User: The target is an HTH hxlR-type domain-containing protein from Bacteroidota.

Target sequence: MGKSNFKSEPGIERQLALQDALDILRGKWKILILRSLYLYGTMRFKDLLEASKNITPKVLSNELQQLELNLLITRTVNNTKPITVSYELTNHAIETLPVIKALIEFGLKHRKKIKDN

Starting minibinder: SKEKAVELFEKAKEEMKDNAGEPLYKEFLEKAEKFVKDFYFDPENDKTDEENVAEIMEMHRILHKIKIKDPSQKKAVEIGGELARYMIEDVFNN

Predicted starting complex, target first:
């Protein structure tokens, strides 16, 4: 005689987790921004704009806002003249490393497949 | 390659030599030397890619904290950054 406890099903939790990962990393720019921050550490908004060729400032600002909301980057307002804003990876962002590596590995295999045909 | 990493480390060490007793420069050089030895030269090293990246990210944070007072310190920080970027790329390719 027991009432069921409110526990999520393992399959549903994994499905929601996949959706979260896709939402967080979707699009052309978020992974490229993260890779820039891995390589260079702290970057100012202008540095990210230059590193992310053809991104507009509005799109970059939106992408950075989403990465910050998802705890992947920290934003710092610098006491400079004029005021500048800098970004760096959080510790949590290191969890994206195996995802980025897996994407690179698949891309390399795919490019080889296309080149060989 | 391990040869390029050693080259960049030795270059950073040379550029930092006049400041190597200062806490942030000392900490950077110690962490960088240990990373080069562990990642490139220790066959028994079993750190994950995540652990390796976390160590390099700490090196970036140390470099960011250094107050640049003259052009030689600017050059030293730039070479340190070049080493860190090179090592990050090697972890991504590992």

All structures and effects on binding here come from computation, not from experiment. How does the binder replacement V91Y fare?

Advisor: V91Y comes out behind in the prediction. Tyrosine keeps valine's backbone hydrogen bond to target K101 and adds packing against target L97 and K101. However, the salt bridges from binder D49 to target K101 and from binder E89 to target R35 disappear, so the ring may disturb more than it adds. The starting sequence remains the working design, against which the next mutant is judged.

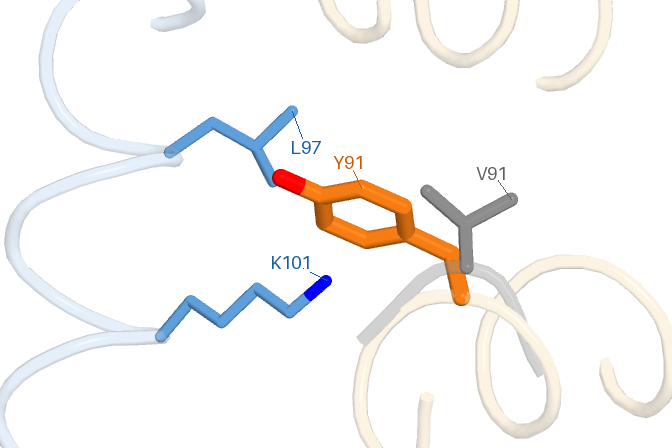
Binder V91Y, with the old side chain in gray, the new one in orange, and target L97 and K101 in blue. Dashes in these pictures mark polar contacts in a single prediction; the text counts only contacts that most of the models share.

User: What about F92Y?

Advisor: F92Y is computed to be strongly unfavorable. Phenylalanine rests against target Y38, L97 and I100, whereas the mutant has no reliably predicted binding position. This largely nonpolar patch may tolerate a hydroxyl poorly, though there are no new contacts to check that against.

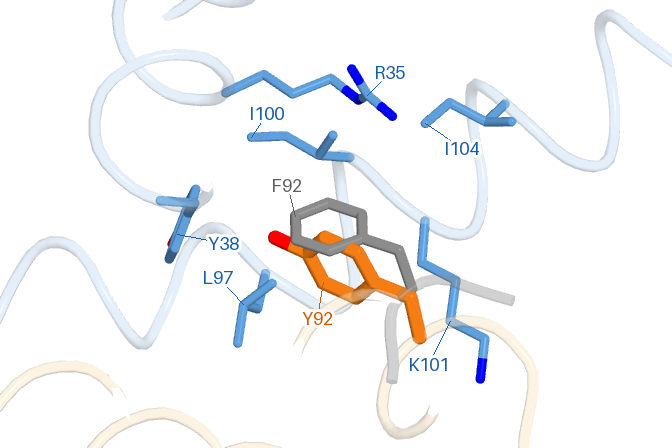
F92Y with target Y38, L97, I100 and their neighbors.

User: And D49E, in binder helix 3?

Advisor: By the model, this mutant is much less likely to bind. Glutamate preserves the salt bridge to target K101 and also reaches target L97. But binder V91 and N94 lose their backbone hydrogen bonds to K101, and binder H60 loses its bond to the backbone of target Y38. The extra length may upset the arrangement around the lysine.

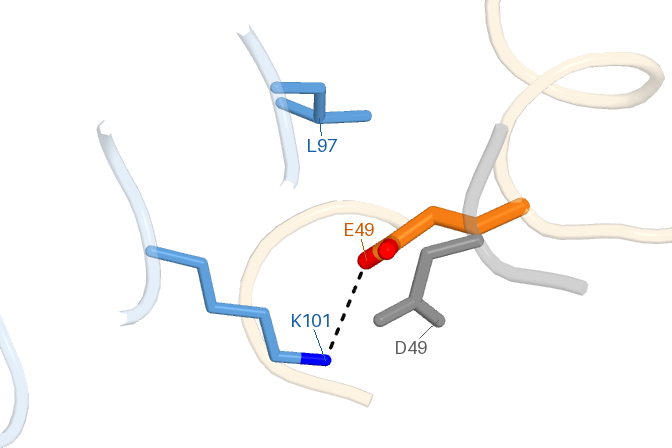
D49E beside target L97 and K101.

User: What does E50D do?

Advisor: E50D falls far behind in the prediction. Both acids touch target I94, but aspartate puts its negative charge close to target E95. Repulsion between the two plausibly contributes.

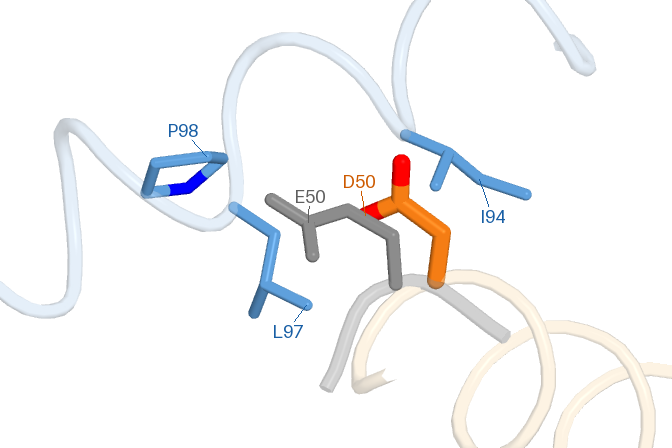
E50D with target I94, L97 and P98.

User: How about E50I?

Advisor: E50I is computed to be unfavorable. Isoleucine extends the packing from target I94 to E95 and P98, and binder V53 now meets I94 too. These added contacts do not explain the setback.

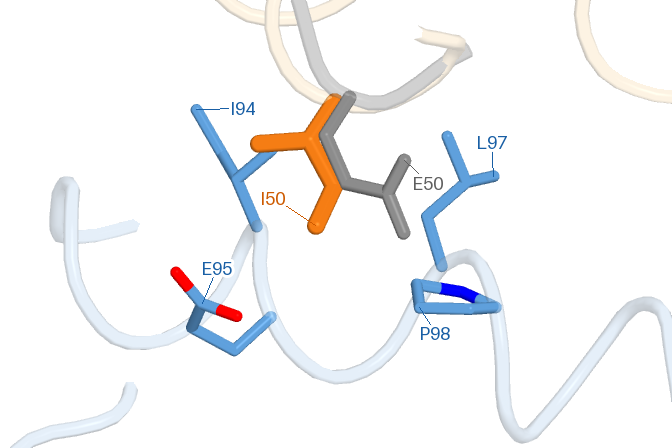
E50I near target I94, E95, L97 and P98.

User: And E50L?

Advisor: The prediction puts E50L behind the working design. Leucine adds the same contacts as isoleucine despite its different branching. Perhaps this position suits glutamate's combination of length and polarity, which aspartate, isoleucine and leucine all lack.

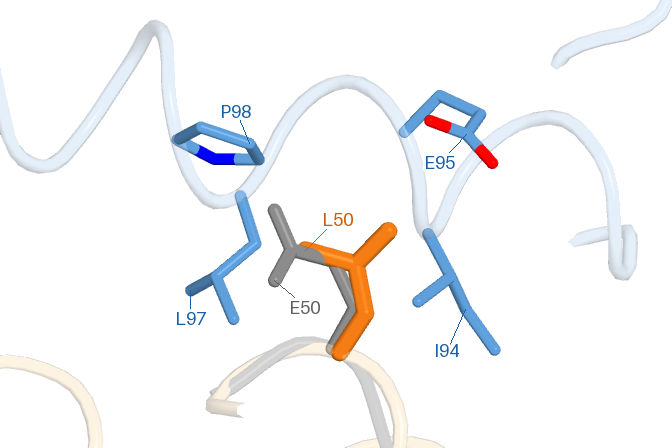
E50L near target I94, E95, L97 and P98.

User: What happens with N94M, at the binder's C-terminus?

Advisor: N94M makes binding less likely, by the model. Asparagine in this terminal loop has a backbone hydrogen bond to target K101, while methionine makes no lasting contact with the target. A side chain can influence where its backbone lies, which may be why the bond goes.

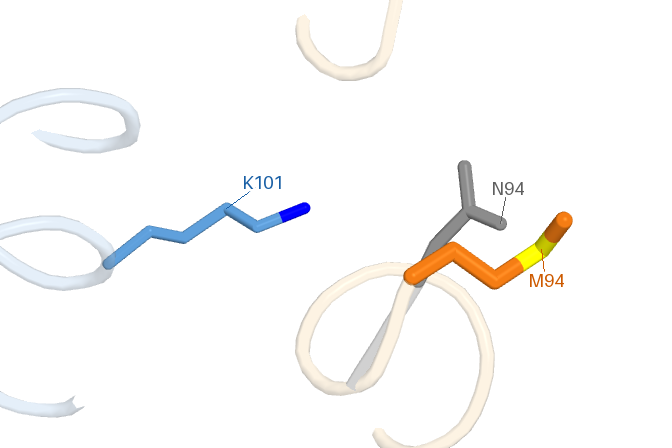
N94M with target K101.

User: How does M57L fare?

Advisor: M57L comes out ahead in the prediction and enters the working design. From helix 3, methionine packs against target L89, while leucine also meets target Y38 and I94. Binder F92 gains contact with target I104, although binder H60 loses its hydrogen bond to the Y38 backbone. The branched side chain seems to fit this hydrophobic patch better.

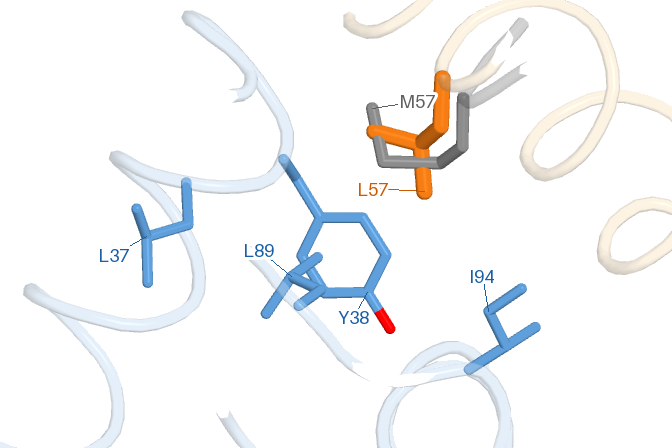
M57L among target L37, Y38, L89 and I94.

User: What about L57Y at that same position?

Advisor: L57Y is about level in the prediction, so leucine stays. Tyrosine hydrogen-bonds to the backbone of target L37, G41 and L89 and still packs against Y38 and L89, but it leaves I94. The new polar contacts may only just repay that loss and the cost of taking a hydroxyl out of water.

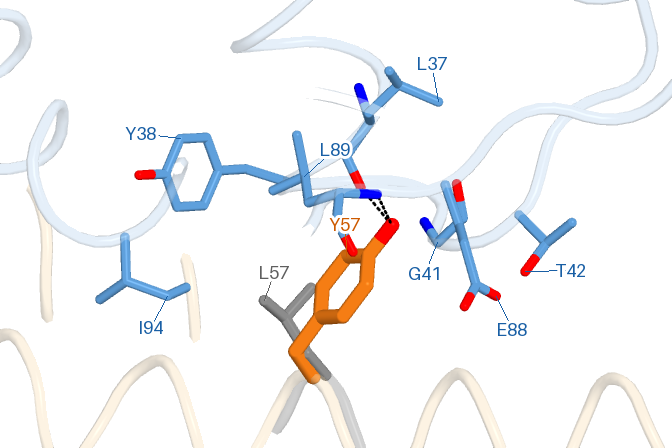
L57Y with target L37, Y38, G41, L89, I94 and their neighbors.

User: And H60R?

Advisor: H60R is computed to be highly unfavorable. Like histidine, arginine lies against target L39, Y40 and G41 and hydrogen-bonds to the L39 backbone, and it adds a bond to the Y38 backbone. Meanwhile, binder L57 loses contact with target Y38, and binder E89 with target L39. The longer side chain may loosen the surrounding packing.

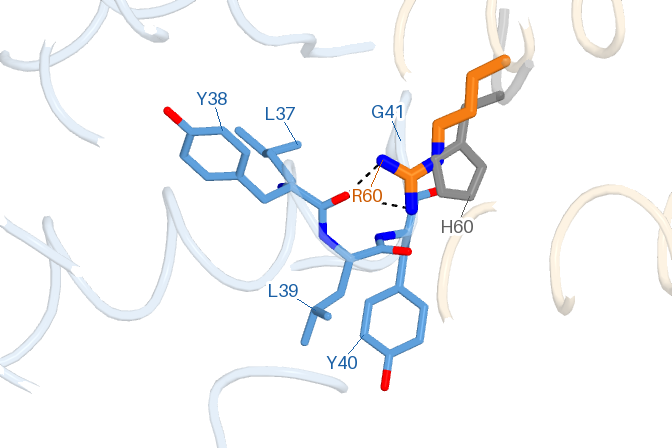
H60R along target L37, Y38, L39, Y40 and G41.

User: What does V91W do in binder helix 4?

Advisor: This mutant comes out far behind in the prediction. Tryptophan leans on target L97 and K101, but valine's backbone hydrogen bond to K101 is gone, and binder F92 parts from target I104. Together with V91Y, this suggests that a bulky ring here interferes with nearby contacts.

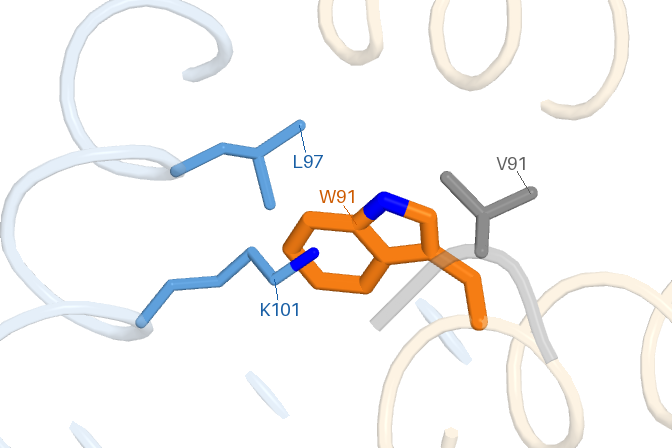
V91W beside target L97 and K101.

User: How about F92R?

Advisor: The model makes F92R far less likely to bind. In the working design, phenylalanine sits among target Y38, L97, I100 and I104, but the mutant cannot be placed on the target with confidence. A charged group is presumably a poor match for that hydrophobic surface.

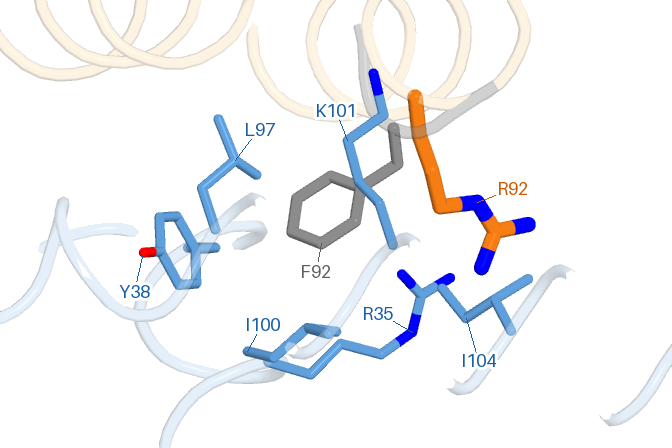
F92R laid onto the working design's pose, with target Y38, L97, I100, I104 and their neighbors.

User: What happens with D49M?

Advisor: D49M is computed to be unfavorable. Methionine trades the salt bridge with target K101 for packing against target L97, P98 and K101, and a backbone hydrogen bond to that lysine passes from binder V91 to F92. Given D49E, both the charge and the short reach of aspartate appear to matter.

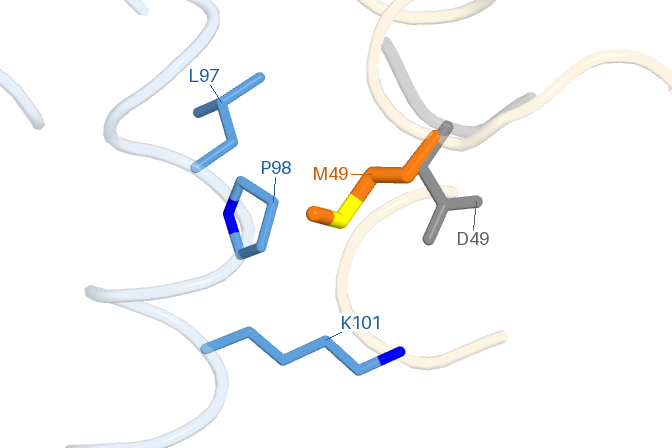
D49M with target L97, P98 and K101.

User: How does E50I fare with L57 in place?

Advisor: It again comes out behind in the prediction. Isoleucine keeps glutamate's contact with target I94 and adds P98. The contacts still offer no clear cause, but the preference for glutamate holds in both backgrounds.

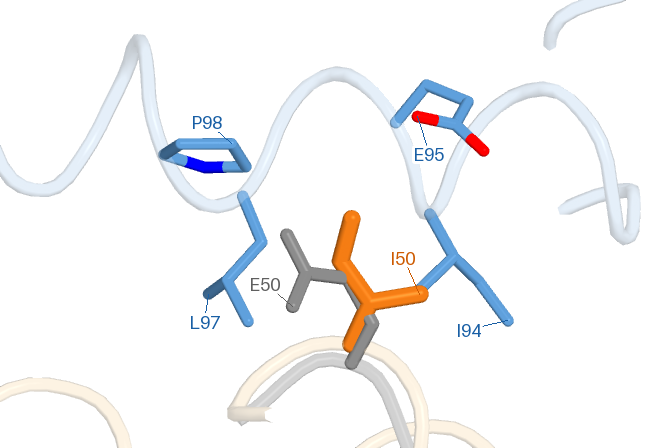
E50I with target I94, E95, L97 and P98.

User: And I88M, in binder helix 4?

Advisor: I88M is computed to be favorable and joins M57L in the working design. Both side chains lie against target Y38 and L39, so no new partner accounts for the gain. Flexible methionine may simply settle more comfortably on the same surface.

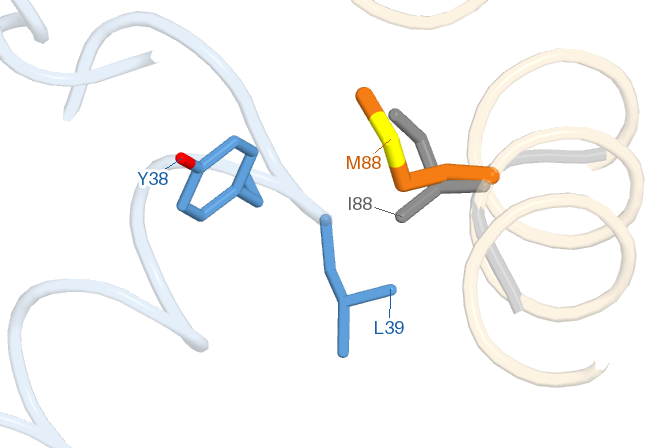
I88M against target Y38 and L39.

User: What does V53A do?

Advisor: By the model, this mutant is more likely to bind, and it becomes the working design. Valine presses against target Y38 and L97, which alanine only grazes. Elsewhere, binder E50 reaches target P98, binder R61 hydrogen-bonds to the backbone of target L89, and binder H64 to target N78. Less bulk may let helix 3 seat better along its length.

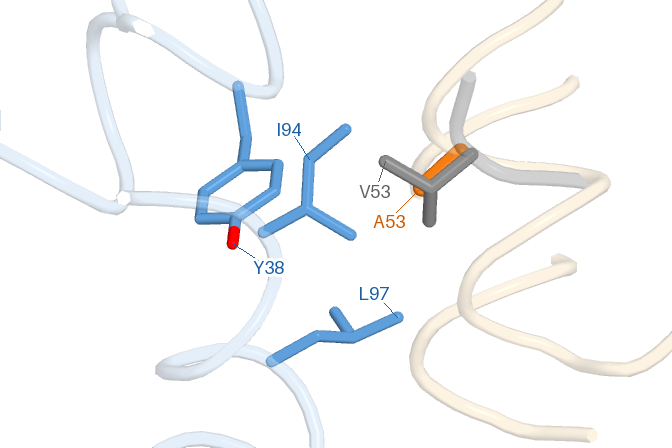
V53A near target Y38, I94 and L97.

User: What about F92S?

Advisor: F92S lands far behind in the prediction. Serine hydrogen-bonds to target R35 but gives up phenylalanine's packing against target Y38, L39, L97, I100 and K101. The hydrogen bonds just gained by binder R61 and H64 vanish too. Binder K67 no longer lies near the like-charged target R44, but any relief seems small beside losing the ring.

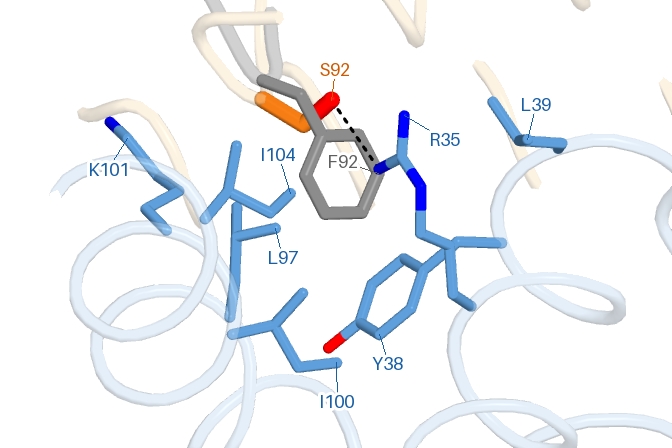
F92S with target R35, Y38, L39, L97, I100, K101 and I104.

User: Which design is best overall, and what does this target want from a binder?

Advisor: The design carrying V53A, M57L and I88M comes out far ahead of the start in the prediction, and its interface is modelled with confidence.

Final sequence: SKEKAVELFEKAKEEMKDNAGEPLYKEFLEKAEKFVKDFYFDPENDKTDEENAAEILEMHRILHKIKIKDPSQKKAVEIGGELARYMMEDVFNN

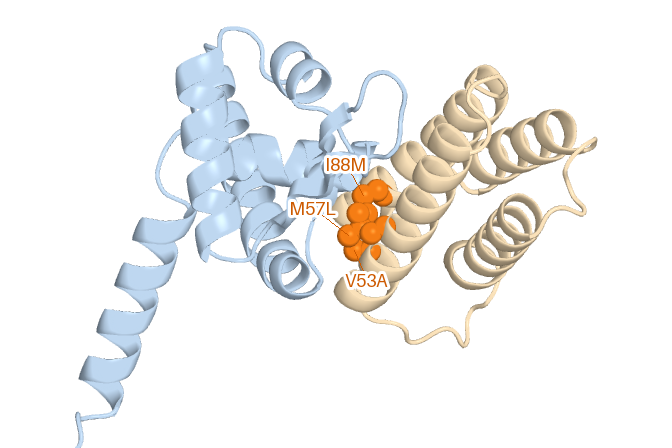
The whole final complex, with the target in pale blue, the binder in pale orange, and the side chains that differ from the start as orange spheres.

The predictions favor well-fitted nonpolar side chains on binder helices 3 and 4, covering target Y38, L39, L89, I94, L97 and I100. Binder F92 appears to be an anchor, since tyrosine, arginine and serine are all computed to be far poorer. Methionine is preferred to isoleucine at binder position 88, and leucine to methionine at 57, where tyrosine does about as well as leucine. At 53, the smaller alanine is favored over valine.

Around that core, the predictions favor keeping the polar contacts. Target K101 takes a salt bridge from the short binder D49 and backbone hydrogen bonds from binder V91 and N94. Binder E50 is preferred to every replacement tried, and binder H60 suits the target backbone at L39. Binder R61 pairs with target E88 and binder H64 with target N78, though no mutant tests either directly.

In the binder, the predictions argue against large rings at 91, arginine at 60, methionine at 94, longer side chains at 49, and aspartate or branched hydrophobic residues at 50. Extra contacts alone are a poor guide, and the model tends to favor side chains that fit their own site while letting the rest of the interface stay seated.